# Side-chain replacements in a minibinder against a helix-turn-helix protein

The starting design is a 66-residue helical minibinder, modelled against a helix-turn-helix domain-containing protein from Gammaproteobacteria.

Starting design: SLADLSPHAQGAIFRADALQETFEEDRGHPVETERELREYLAKYMKFSPAPVDRYLEPFARRFPIQ

Target: MIQYIKLNNTNQIQINDSGKGVYYALIWFWKGRKTKISYGELSDKSGVSDHGIRFWLRALRNIGVIDIDDESHYLSFTLKHIERDNVEFIYSNF

Predicted complex (target, then binder):
Amino acid sequence: MIQYIKLNNTNQIQINDSGKGVYYALIWFWKGRKTKISYGELSDKSGVSDHGIRFWLRALRNIGVIDIDDESHYLSFTLKHIERDNVEFIYSNF
Amino acid sequence: SLADLSPHAQGAIFRADALQETFEEDRGHPVETERELREYLAKYMKFSPAPVDRYLEPFARRFPIQ
Repeated sequence: MIQYIKLNNTNQIQINDSGKGVYYALIWFWKGRKTKISYGELSDKSGVSDHGIRFWLRALRNIGVIDIDDESHYLSFTLKHIERDNVEFIYSNF
Repeated sequence: SLADLSPHAQGAIFRADALQETFEEDRGHPVETERELREYLAKYMKFSPAPVDRYLEPFARRFPIQ
């Protein structure tokens, strides 16, 4: 069974538990009003390695879920669609 | 063009672009072989074999299939 994270009706990407973990960690920090975080903080909260973190941030940026401003020690991000109704997880046989 | 592709195919391109950028940042060169990419995905991204094949579809034109 393959999962996708979908932004409205137009942008979707295949996602696994690691990608969902990164997304939910970003939600957690955003709701806590902490949008300037280290990669280590995100890795600890999501349970995802540094390489997985970098990949999923770029993937989520590319479909329009987040904006990222990447600095040498940390990242700053904005959730463009913070309501779960604008972002959904779907299943596909493909 | 990208706009002519299905949403699924567009998503595959977005993932491939994200993966290429991450790989190039880590390794200092673009992905050169399918084996290299499979090893990177398995070691660092914790993907199961089936999802790995789907990530490779956008790269099929860029290097020989092993």

The binder's first helix lies along a target helix. Binder Phe14 meets target Asn62 and Ile63, while binder Glu21 and Glu25 form salt bridges with the target's Arg54, Arg58 and Arg61. Binder residues from all three helices surround target Phe55, and the second helix also covers target His51.

All structures here are computed, and each replacement's effect is inferred from a prediction, not measured.

## E21Y, E25Q and M45F

Does this variant show enhanced predicted affinity over the starting design?

Result: No, diminished. It cannot be placed reliably on the target. Replacing both glutamates with neutral residues removes the charges that pair with the target's arginines, a plausible cause, though the simultaneous change at binder Met45 prevents a firm attribution.

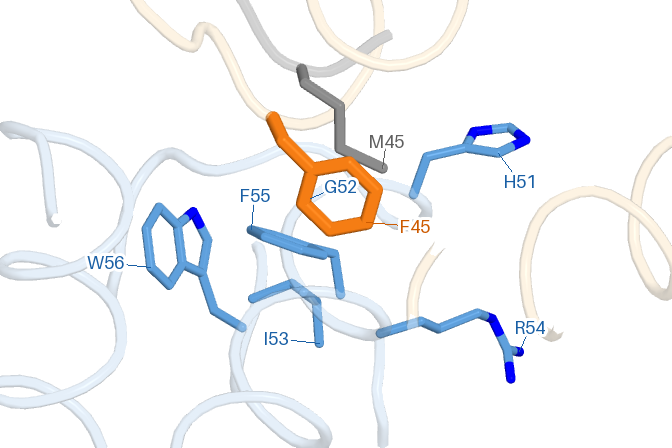
M45F overlaid on the earlier pose, with the old side chain gray, the new one orange, and target residues including His51, Gly52 and Phe55 blue. In every panel, a dashed line is a polar contact in that particular model; the description keeps to bonds found in a majority of the models.

## D17P, E25R and M45S

Could these replacements give the binder a tighter modelled hold on the target?

Result: No, a looser hold, with no dependable pose. Each could contribute: proline tends to break helices, Arg25 would face the positive target Arg54 and Arg58, and serine offers little of methionine's packing against target His51, Gly52 and Phe55.

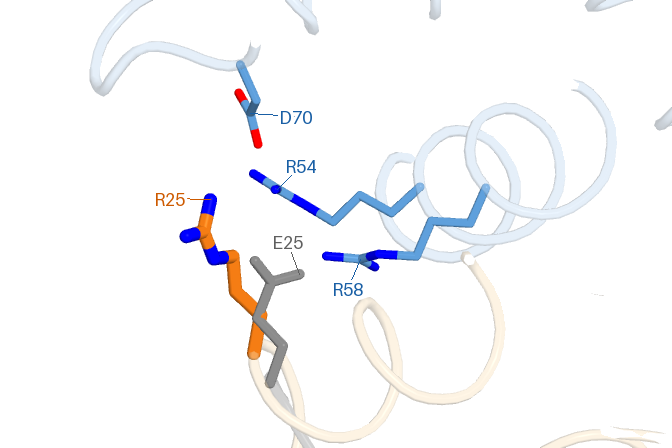
E25R overlaid on the earlier pose, with target Arg54, Arg58 and Asp70.

## A12Q, F14H and M45F

Do these replacements push the predicted affinity up or down?

Result: Up, by a wide margin, making this the best design so far. Binder His14 keeps phenylalanine's contacts with target Asn62 and Ile63, and position 12 has no steady partner before or after. Binder Phe45 lies against target His51 and Phe55, rings that may suit an aromatic neighbor.

Elsewhere, binder Ser48 and Tyr55 gain hydrogen bonds to target Asn16, while some packing on target Tyr4, Gln14 and His51 is lost. No single replacement can be credited, and all three carry forward.

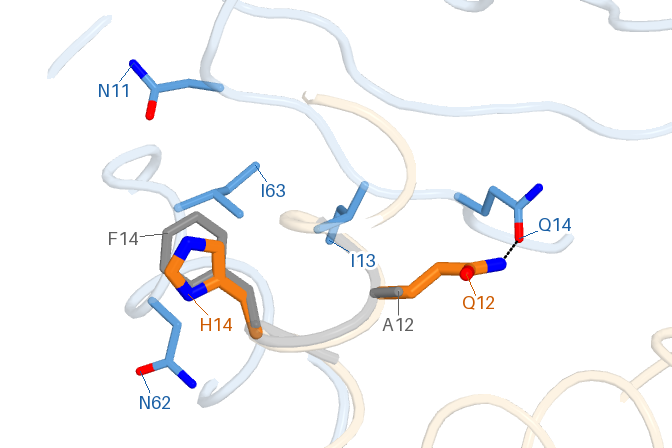
F14H and A12Q, with target Ile13, Gln14, Asn62 and Ile63.

## H14S and E21Q

Is this variant predicted to be a weaker binder than the best design so far?

Result: Yes, much weaker, and its placement is uncertain. Serine is probably too small to cover target Asn62 and Ile63 as histidine does, and glutamine cannot keep the salt bridges to target Arg58 and Arg61. Either loss could be responsible.

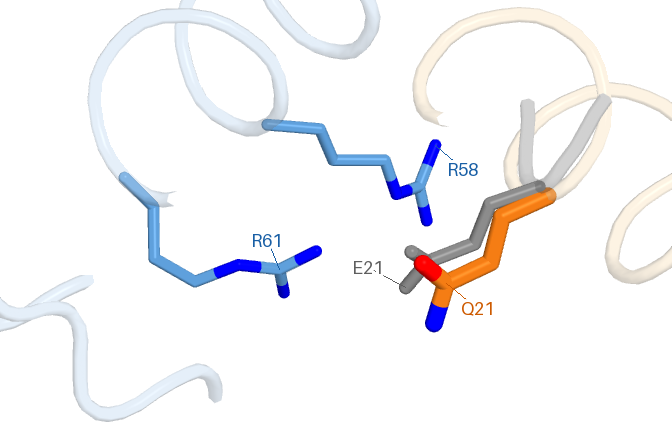
E21Q overlaid on the earlier pose, with target Arg58 and Arg61.

## H14S and L19I

Does this pair enhance the computed affinity over the best design so far?

Result: No, it is greatly diminished, and no clear binding mode emerges. Binder position 14 again shrinks, while isoleucine, branched near the backbone, may fit target Phe55 less well than leucine. Both variants containing Ser14 fare badly, but neither isolates it.

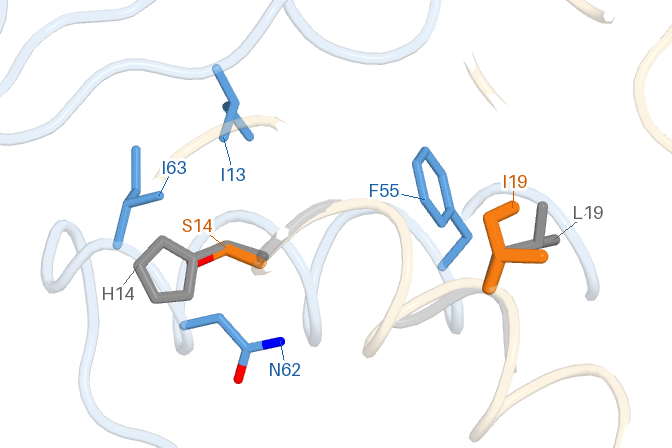
H14S and L19I, with target Ile13, Phe55, Asn62 and Ile63.

## Y55H

Could Y55H tighten the binder's predicted hold?

Result: No, the hold is far looser. Binder Tyr55, on the third helix, rests against target Phe55 and hydrogen-bonds to target Asn16. The variant has no reliable pose, but histidine's smaller, more polar ring may be unable to fill that space.

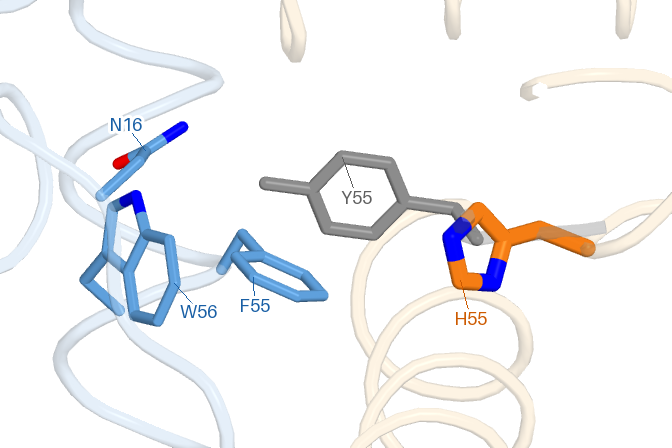
Y55H, with target Asn16, Phe55 and Trp56.

## R15K and A50L

Which way do R15K and A50L push the expected affinity?

Result: Sharply down, leaving the complex unresolved. Binder Arg15 hydrogen-bonds to the backbone of target Gln14 and touches target Phe55. Lysine keeps the charge but lacks the flat guanidinium group. Leucine might also crowd target Asn16, which binder Ala50 only grazes.

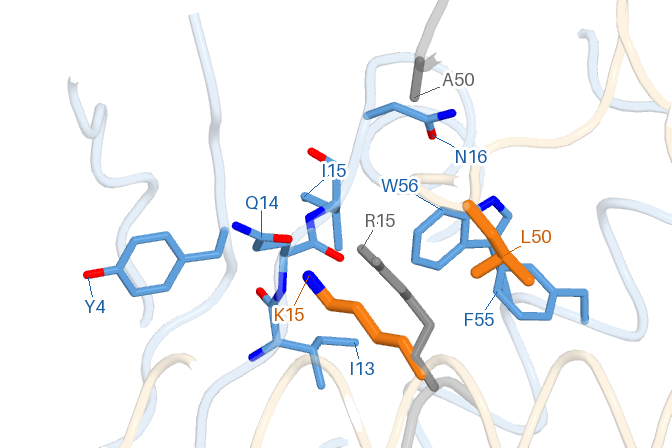
R15K and A50L overlaid on the earlier pose, with target Gln14, Asn16, Phe55 and Trp56.

## L19R

Might L19R make this a weaker binder in the prediction?

Result: Yes, far weaker. Binder Leu19 gives target Phe55 a nonpolar surface to lean on. A long, charged side chain probably suits that spot poorly, especially near the target's arginines, although the variant's pose is too uncertain to confirm this.

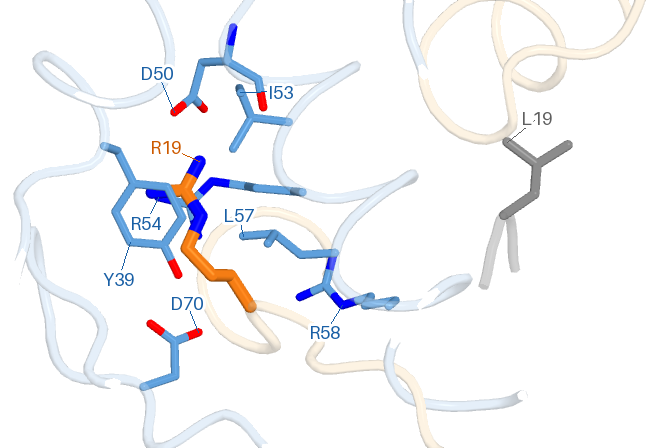
L19R overlaid on the earlier pose, with target residues including Arg54, Leu57 and Arg58.

## Y55Q

Does the Y55Q variant show enhanced modelled affinity over the best design so far?

Result: No, greatly diminished, without a settled pose. Glutamine can form hydrogen bonds but has no ring to set against target Phe55. Together with Y55H, this suggests that the position needs a large hydrophobic surface.

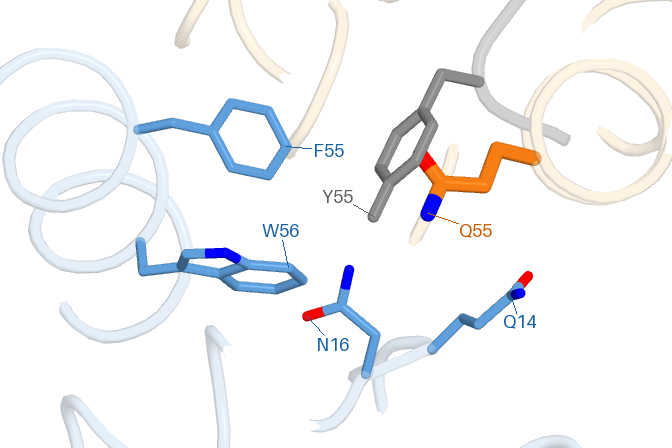
Y55Q, with target Gln14, Asn16, Phe55 and Trp56.

## A18I, Y44E and F47Q

Could these replacements give a tighter predicted hold?

Result: No, a much looser one, and the binder's position becomes unclear. Binder Ala18 nestles among target Phe55, Arg58 and Ala59, where isoleucine may not fit. The binder also loses Tyr44's ring beside target His51, and loop residue Phe47, which only brushes target Ser18. Their effects cannot be separated.

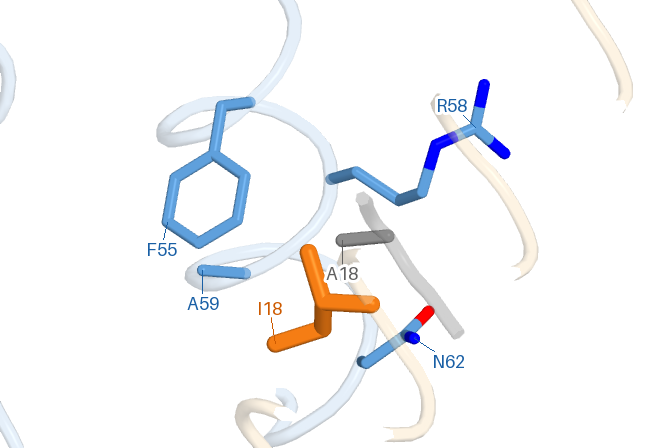
A18I, with target Phe55, Arg58, Ala59 and Asn62.

## L56V

In your opinion, does L56V push the computed affinity up or down?

Result: Up, and this becomes the best design so far. Neither leucine nor valine at this third-helix position steadily touches the target, and binder Ser48 and Tyr55 lose their hydrogen bonds to target Asn16. The contacts do not explain the gain.

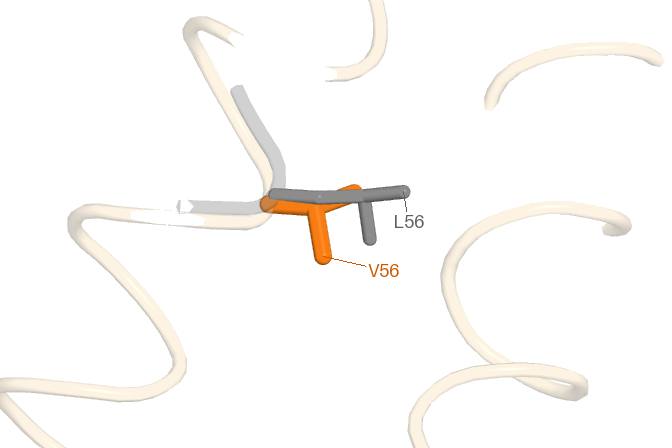
L56V, with no target residue close enough to be drawn.

## P7L, H14M and L19Y

Are these replacements predicted to make a weaker binder?

Result: Yes, much weaker. Each position keeps its target partners: Thr10 and Gln12 for binder Leu7, Asn62 and Ile63 for binder Met14, and Phe55 for binder Tyr19. Binder Arg15 gains a hydrogen bond to the backbone of target Gln14, but binder Thr22 and Phe45 lose contact with target Phe55 and Gly52, respectively. The bulkier tyrosine may disturb its neighbors, though these small shifts hardly explain so large a drop.

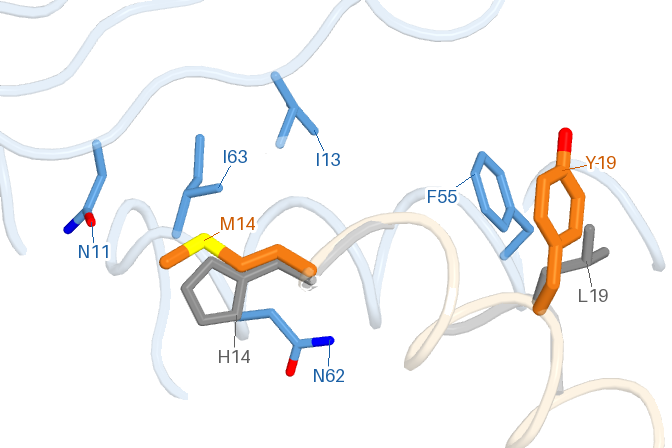
H14M and L19Y, with target Ile13, Phe55, Asn62 and Ile63.

## E21W

Does E21W enhance predicted affinity over the best design so far?

Result: No, it is greatly diminished, and no trustworthy pose remains. Binder Glu21 pairs with target Arg58 and Arg61, whereas tryptophan is bulky and neutral. Lost charge is a likely reason, consistent with the variants containing Tyr21 or Gln21.

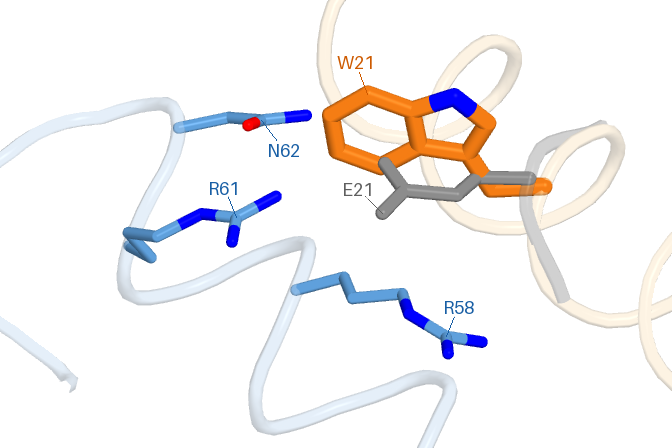
E21W, with target Arg58, Arg61 and Asn62.

## P51D and Y55F

Could P51D and Y55F tighten the modelled hold?

Result: Yes, a tighter hold, and both carry forward. Binder Pro51 has no steady contact, but Asp51 touches and hydrogen-bonds to target Asn16. The binder's new Phe55 stays against target Phe55 and also reaches target Asn16 and Trp56, suggesting that the benzene ring matters more than tyrosine's hydroxyl.

Binder Arg15 gains a hydrogen bond to the backbone of target Gln14, while target Arg54 gains packing from binder Thr22 and a salt bridge from binder Asp26. The credit belongs to the pair jointly.

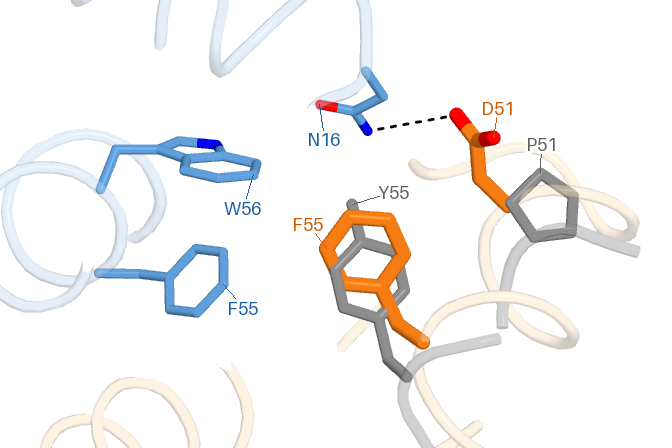
Y55F and P51D, with target Asn16, Phe55 and Trp56.

## Q12S, R15F and F45L

Do these replacements move the predicted affinity up or down?

Result: Down. Binder Phe15 touches target Phe55 but lacks arginine's contacts with target Ile13, Trp56 and the Gln14 backbone. Binder Leu45 keeps target His51 and Phe55 but misses Gly52, and binder Ser12 gives up only a glancing contact. New packing elsewhere, including binder Phe47 on target Trp56, apparently does not compensate, and the two chains' Phe55 rings part.

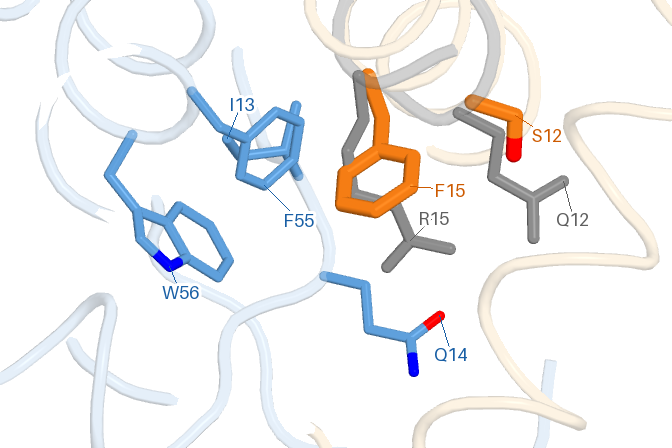
R15F and Q12S, with target Ile13, Gln14, Phe55 and Trp56.

## E25D

Can you tell whether E25D weakens the predicted binding?

Result: Yes, severely, and the variant cannot be positioned with confidence. Binder Glu25 bridges target Arg54 and Arg58. Aspartate has the same charge but is one methylene shorter and less favorable in a helix, so reach or helix stability may matter alongside charge.

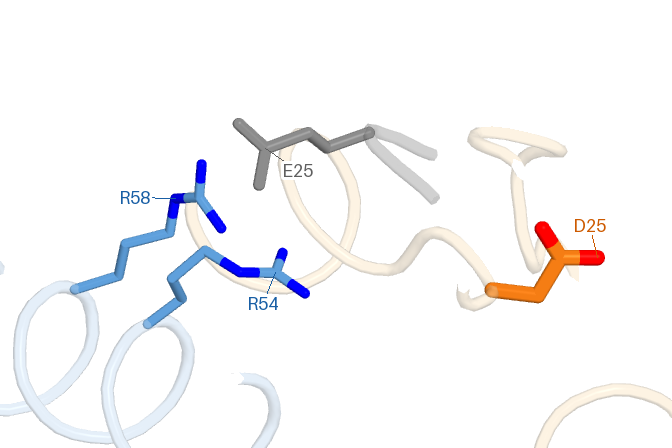
E25D overlaid on the earlier pose, with target Arg54 and Arg58.

## L19F and E21Y

Does this variant show enhanced computed affinity over the best design so far?

Result: No, greatly diminished, with its placement in doubt. Tyrosine cannot form the salt bridges to target Arg58 and Arg61, and phenylalanine may crowd target Phe55 where leucine fits. Either could account for the decline.

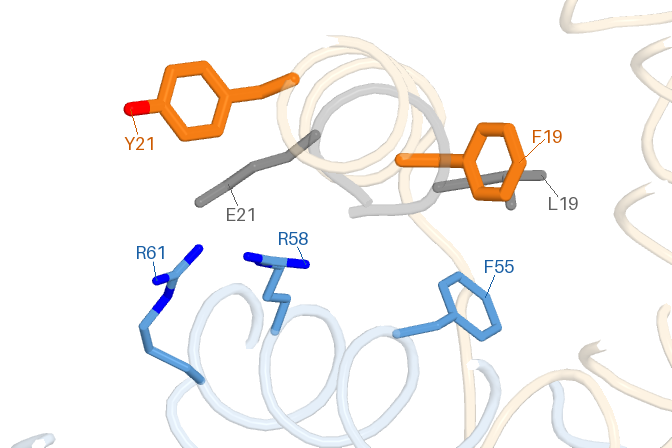
E21Y and L19F overlaid on the earlier pose, with target Phe55, Arg58 and Arg61.

## The best design overall

The top-ranked design carries A12Q, F14H, M45F, P51D, Y55F and L56V. Its interface is confidently modelled, and it is predicted to bind far better than the starting design.

Final design: SLADLSPHAQGQIHRADALQETFEEDRGHPVETERELREYLAKYFKFSPADVDRFVEPFARRFPIQ

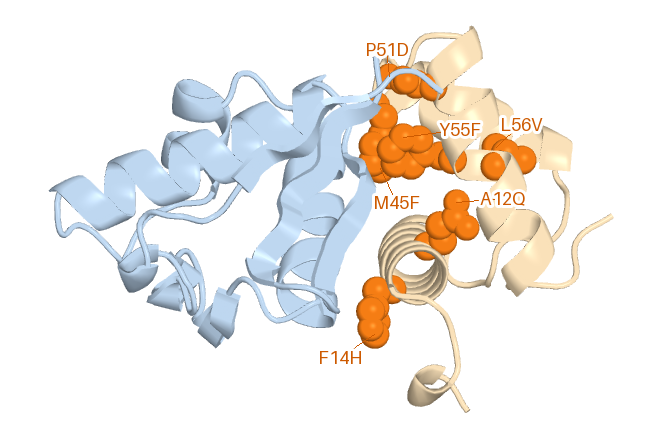
The whole final complex, with the target pale blue, the binder pale orange, and side chains that differ from the start as orange spheres.

## What this target wants from a binder

The predictions favor glutamates at binder positions 21 and 25, facing target Arg54, Arg58 and Arg61. Around target Phe55, they favor a close-fitting set of binder side chains: small Ala18, nonpolar Leu19, and aromatic Phe45 and Phe55. At the edges, they favor binder His14 against target Asn62 and Ile63, binder Arg15 reaching the backbone of target Gln14, and binder Asp51 bonding to target Asn16. Away from the interface, binder Val56 is preferred to leucine.

Single replacements support the preferences at binder positions 19, 21, 25, 55 and 56, while the rest depend on combined changes. The predictions argue against neutralizing either glutamate, shortening Glu25, putting charge or extra bulk at position 19, or trading the binder's benzene ring at position 55 for a smaller polar side chain.